# An antibody interface on the sulfurtransferase subunit TusB

How can an antibody grip a surface that mixes charged side chains, polar groups and hydrophobic carbon across helices, strands and loops? Each polar group it buries gives up water and needs a new partner, while the nonpolar parts need a close fit. This is the problem posed by our site on TusB from Bowmanella.

Target sequence: MILHLLRASPFSDQSLCQCLGRVTEQDGIVLMQDAVYALRGQEQAWYNPMTSVSSLYALKEDIEARGISAPEQVHVIGYPELVTLTLKFDNVISW

Starting antibody Fv: VH: QVQLVQSGAEVKKPGASVKVSCETSGYTITFHDLSWVRQAPGHGLEWMGWIFAIIDRTNYAQKLQGRVTMTTDTSTSTAYMELRSLRSDDTAVYYCARNKNTYTTFTYWGQGTLVTVSS VL: DIQMTQSPSSVSASVGDRVTITCRASQGVNNWLAWFQHKPGKAPKLLIYAASSLESGVPSRFSGSGSGTDFTLTISSLQPEDFATYYCQQYQSSPLTFGQGTRLEIK

HC and LC mark the antibody's heavy and light chains, each numbered sequentially; residues without either label belong to the target. All structures and binding effects here, however believable, come from computation and not from measurement. Each variant is built on the running best and compared with it.

## The heavy-chain loops along the strands and helices

The first variant combines HC F31->P, HC I54->L and HC N101->D, and predicted affinity falls sharply. Originally, HC F31 in CDR-H1 rests against M1, K88 and F89 and makes a backbone hydrogen bond to S55. HC I54 in CDR-H2 touches L85 and K88, and HC N101 in CDR-H3 touches S52. The variant cannot be placed reliably, so its contacts are unknown.

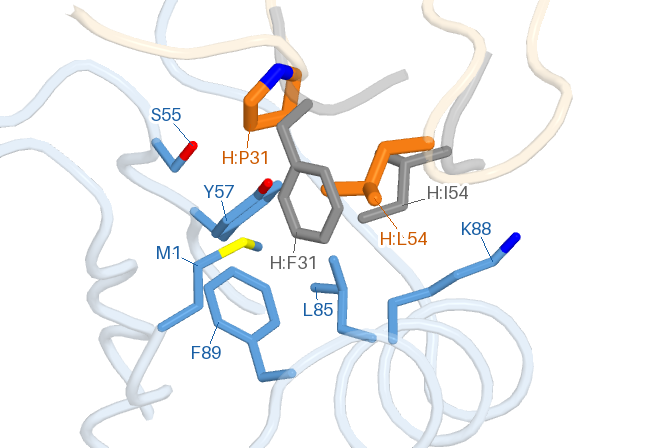
HC I54->L and HC F31->P near target M1, S55, L85, K88 and F89, with old side chains gray, new ones orange and target residues blue. Dashes in these pictures mark polar contacts in a single prediction; the text counts only contacts that most of the models share.

Pairing HC F31->L with HC I54->L also scores far below the start, again without a trustworthy binding geometry. Both variants put leucine at HC 54, so isoleucine's branching may matter beside the target helix, although neither isolates that substitution.

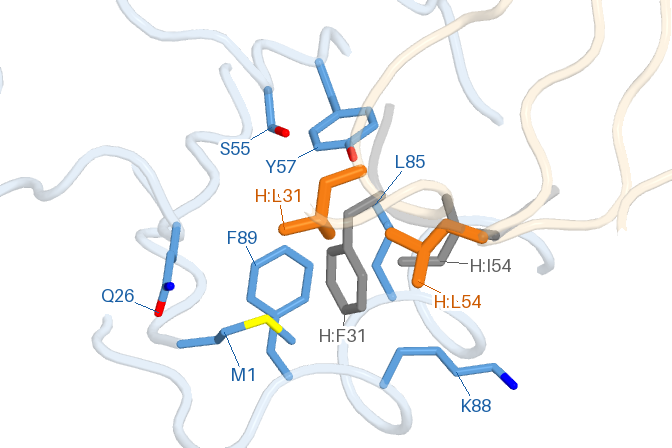
HC F31->L and HC I54->L near target M1, L85, K88 and F89.

Together, HC F31->L, HC F52->D and HC Y103->R are predicted to boost binding. HC L31 keeps M1 and the S55 bond, trading K88 and F89 for Q26, while HC I54 picks up F89. HC R103 packs against N48 and T51 as tyrosine did. Where HC F52 only leaned on Y57 and H75, aspartate hydrogen-bonds to both, plausibly a better match for their polar rings. All three substitutions carry forward.

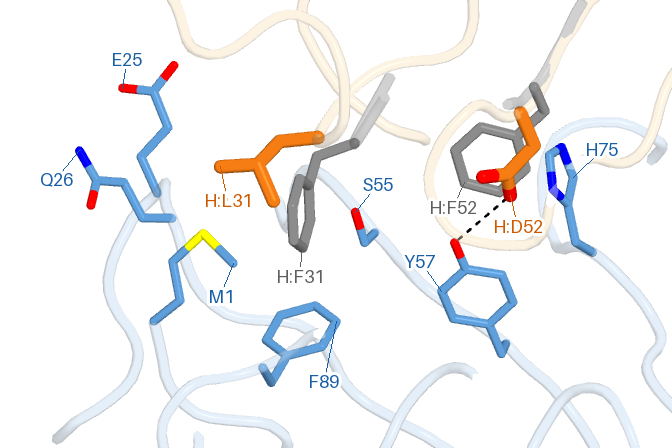
HC F31->L and HC F52->D near target M1, Q26, S55, Y57 and H75.

With HC L31->D, LC W32->Y and LC Y91->R, computed binding goes down. The new LC tyrosine hydrogen-bonds to Q42 and Y47, and the arginine to Q73. However, HC D31 only grazes M1, S54 and S55, where leucine packed and held a backbone bond. A carboxylate may be poor company for methionine.

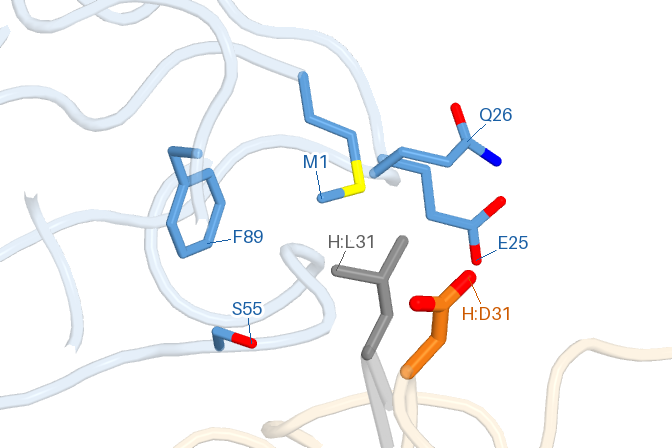
HC L31->D near target M1, Q26 and S55.

## CDR-H3 and the light chain around the target loops

HC I55->V, HC N99->Q and HC T102->N bring a steep fall in predicted affinity. Valine retains E81 and L85, and glutamine makes firmer contact with Q73. The clearest loss is at HC 102, where asparagine gives up threonine's packing on T51 and L56 and one of its bonds to the V53 backbone. Threonine's methyl and hydroxyl may suit this spot by serving both purposes at once.

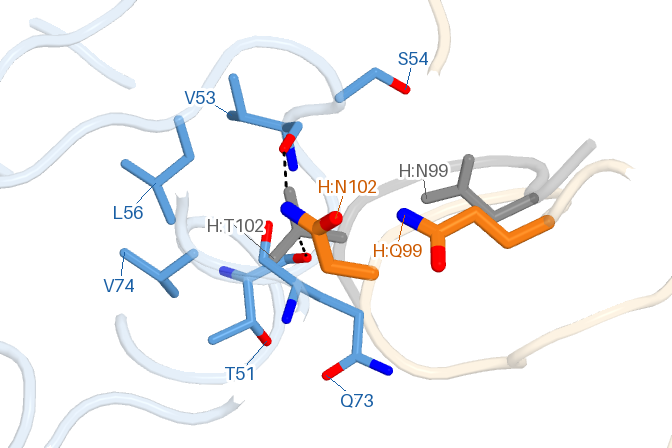
HC T102->N and HC N99->Q near target T51, V53, L56 and Q73.

The pair HC T105->S and LC Y91->M scores above the running best and replaces it. Serine drops a marginal contact with Q73, while methionine still packs there but loses a backbone bond to E72. Any benefit may be indirect, since LC W32 gains T51 and Q73, and LC Q92 gains P71.

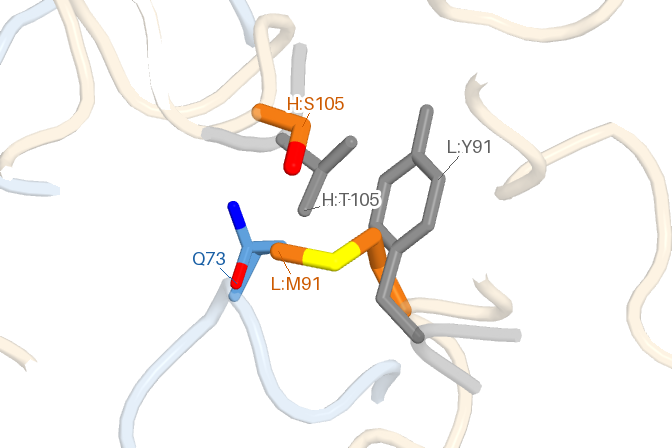
LC Y91->M and HC T105->S beside target Q73.

Next come HC W50->N, HC I54->M and LC W32->N, which are predicted to diminish binding. HC W50 covered E72 and H75 and hydrogen-bonded to E72, whereas asparagine makes no lasting contact. LC N32 merely brushes P71, leaving T51 and Q73. HC M54 adds a backbone bond to K88 but loses L85. Small amides probably cannot replace the broad tryptophan rings.

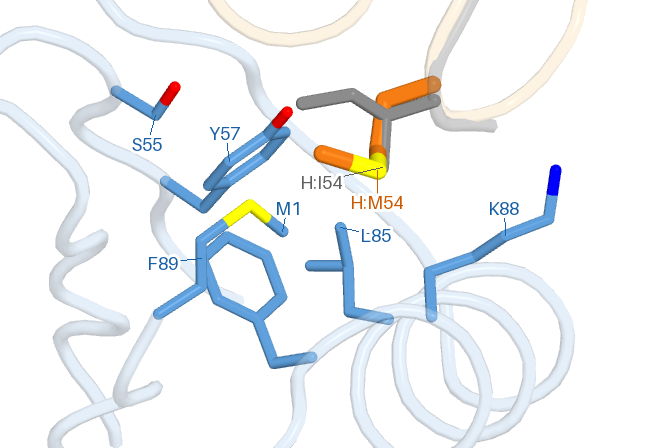
HC I54->M near target L85, K88 and F89.

Computed binding goes down steeply with HC N59->R, LC W32->M and LC L96->Q. Arginine loses the hydrogen bond from HC N59 to E72, so an opposite charge nearby does not guarantee a salt bridge. LC Q96 still touches E72, but LC M32 keeps only P71 of tryptophan's partners, again suggesting that breadth matters there.

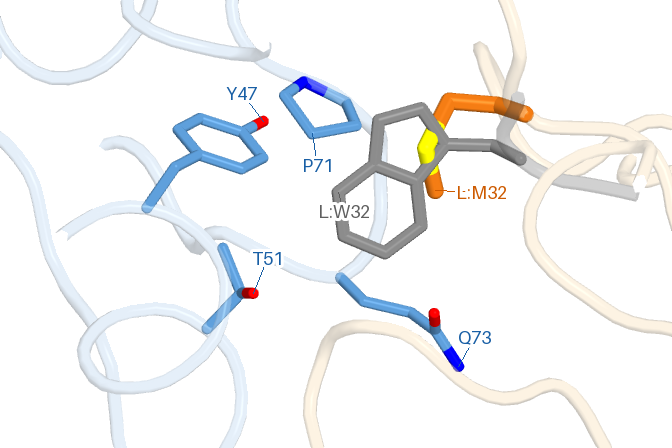
LC W32->M near target T51, P71 and Q73.

HC L31->M, HC D52->N and LC M91->R leave predicted affinity about level, and the running best stays. HC M31 adds F89 to its M1 contact and LC R91 gains hydrogen bonds to Q73, while HC N52 bonds to H75 but no longer to Y57. Gains and losses may cancel.

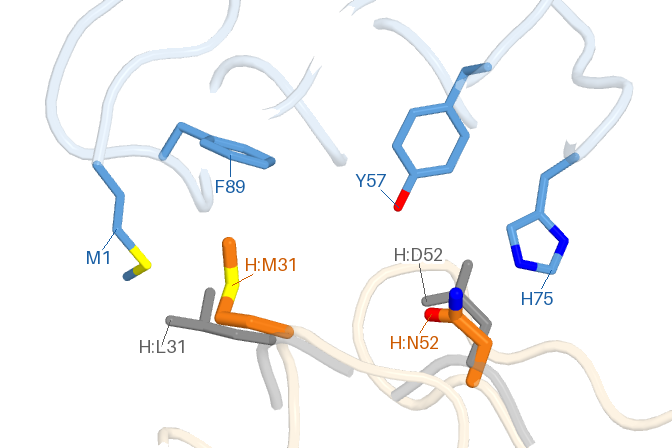
HC L31->M and HC D52->N near target M1, Y57, H75 and F89.

A variant carrying HC R103->L, HC T104->L and LC Q92->I scores far below the running best. In that design, HC R103 both packs against and hydrogen-bonds to N48, and bonds to the T51 backbone. Leucine retains only packing on T51. HC L104 swaps a backbone bond to Q73 for packing, and LC I92 loses P71. These nonpolar replacements seem to leave polar partners unsatisfied.

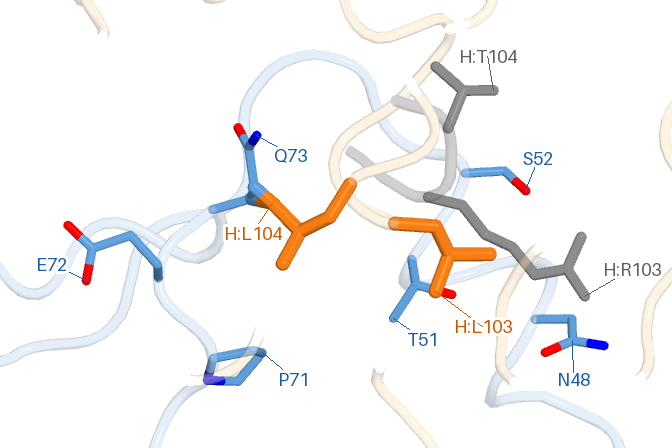
HC R103->L and HC T104->L near target N48, T51 and Q73.

Predicted affinity also falls sharply for HC I54->Y with HC R103->S. Tyrosine retains L85, K88 and F89 and adds hydrogen bonds with K88. Serine holds T51 but loses N48, as leucine did. HC 103 may therefore need a long side chain with a polar tip, such as arginine or tyrosine, though the tyrosine at HC 54 could share responsibility.

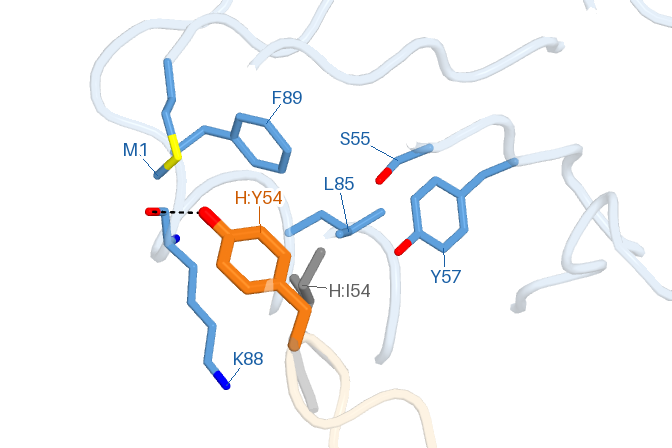
HC I54->Y near target L85, K88 and F89.

## CDR-H2 and its neighbours, from E72 to E81

With HC H32->T, HC R57->K and LC M91->Y, computed binding goes up, and this becomes the running best. Threonine settles against S54, which histidine scarcely reached. The restored LC tyrosine packs on Q73 as methionine did. Lysine keeps the hydrogen bond to the V76 backbone but loses arginine's salt bridge to E81, so that ion pair appears dispensable. The contacts do not clearly explain the gain.

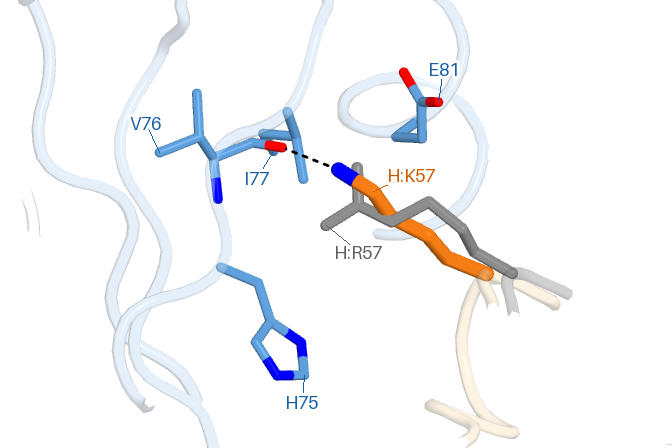
HC R57->K near target V76 and E81.

HC D33->L, HC T102->N and LC L96->D are predicted to diminish binding greatly. Leucine replaces a hydrogen bond to H75 with simple packing. HC N102 again loses packing on T51 and L56, despite gaining a bond to the Q73 backbone. LC D96 abandons leucine's contact with E72, perhaps through repulsion between like charges.

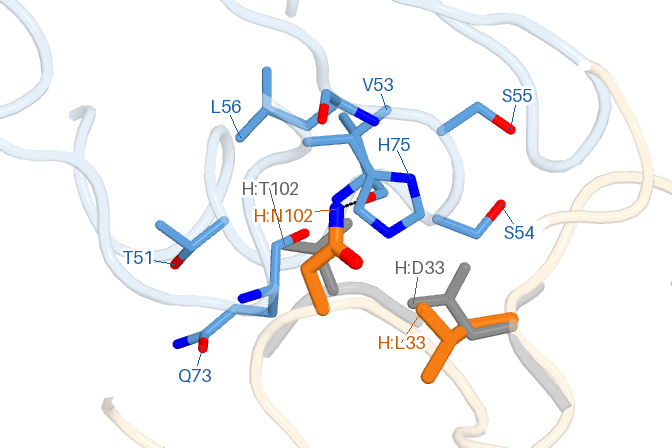
HC T102->N and HC D33->L near target T51, V53, L56, Q73 and H75.

Introducing HC T30->S, HC W50->H and LC S94->K sends computed binding far down. Neither residue at HC 30 holds the target, and lysine packs against E72 without forming a salt bridge. Histidine preserves the E72 hydrogen bond but not tryptophan's packing on E72 and H75, and HC N59 loses its bond too. The hydrogen bond alone seems insufficient at HC 50.

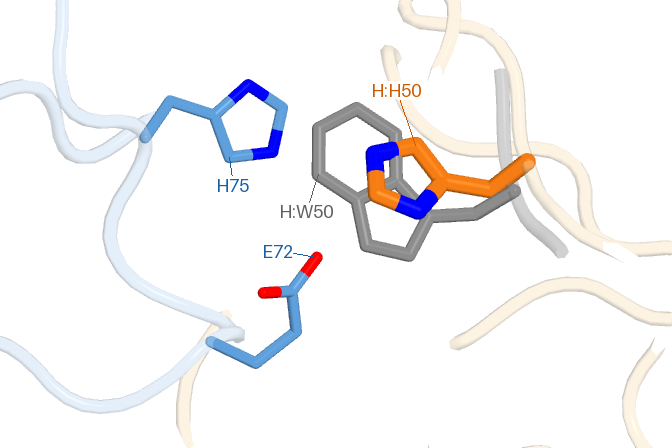
HC W50->H near target E72 and H75.

For HC D52->W, HC I55->N and HC N99->L, predicted affinity falls a long way. Tryptophan touches Y57, H75 and I77 but forfeits aspartate's hydrogen bonds, and HC W50 loses its packing, possibly through crowding. HC N55 bonds to E81 at the expense of L85, while HC L99 trades a Q73 hydrogen bond for packing.

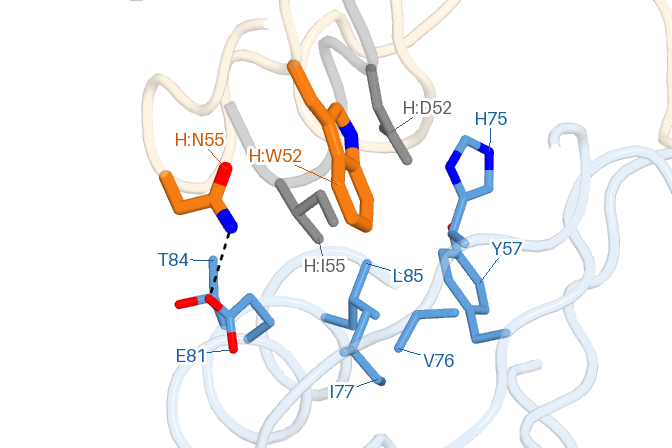
HC D52->W and HC I55->N near target Y57, H75, I77, E81 and L85.

The combination of HC I55->P, LC S93->D and LC S94->V scores far below the running best. Proline keeps E81 but moves from L85 to V76 and I77. Valine packs on E72, which LC 93 only skims before and after. The antibody shifts on the target, losing the bonds from HC D33 to H75 and HC W50 to E72. Proline's constrained backbone may contribute by reshaping CDR-H2.

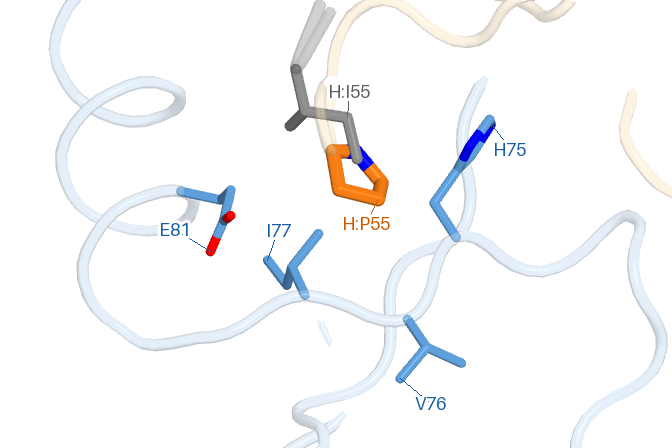
HC I55->P near target V76, I77 and E81, with the old binder laid onto the new pose.

## The interface as a whole

The overall best carries HC F31->L, HC H32->T, HC F52->D, HC R57->K, HC Y103->R and HC T105->S, with LC 91 back at tyrosine. It scores far above the start, and its interface is predicted with confidence.

Final sequence: VH: QVQLVQSGAEVKKPGASVKVSCETSGYTITLTDLSWVRQAPGHGLEWMGWIDAIIDKTNYAQKLQGRVTMTTDTSTSTAYMELRSLRSDDTAVYYCARNKNTRTSFTYWGQGTLVTVSS VL: DIQMTQSPSSVSASVGDRVTITCRASQGVNNWLAWFQHKPGKAPKLLIYAASSLESGVPSRFSGSGSGTDFTLTISSLQPEDFATYYCQQYQSSPLTFGQGTRLEIK

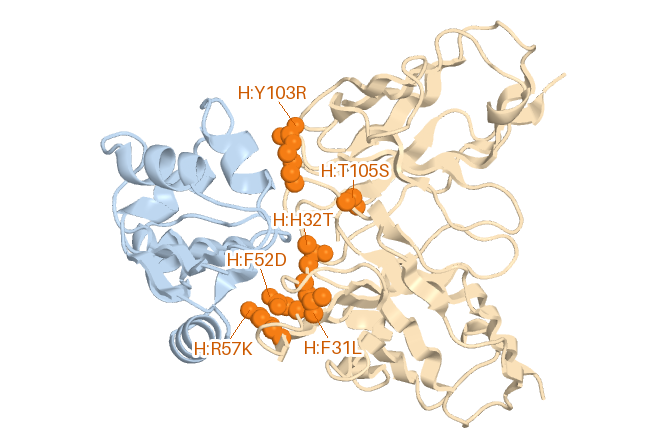
The whole final complex, with target pale blue, binder pale orange and side chains that differ from the start as orange spheres.

Because substitutions come in groups, the preferences at each position remain inferences. The predictions favor small polar partners for Y57 and H75, supplied by HC D33 and HC D52. Along N48 to L56, they favor threonine at HC 102, bonding to exposed backbone, and a long, polar-tipped residue at HC 103. The loop from P71 to Q73 suits broad tryptophans at HC 50 and LC 32, supported by hydrogen bonds from HC N59, HC N99 and the backbones of HC T104 and LC Q92. The helix from E81 to K88 suits isoleucines at HC 54 and HC 55, with HC K57 bonding to the nearby V76 backbone.

The same predictions argue against shrinking the tryptophans, replacing hydrogen-bonding groups with nonpolar bulk, introducing proline at HC 31 or HC 55, and placing acids beside M1 or E72.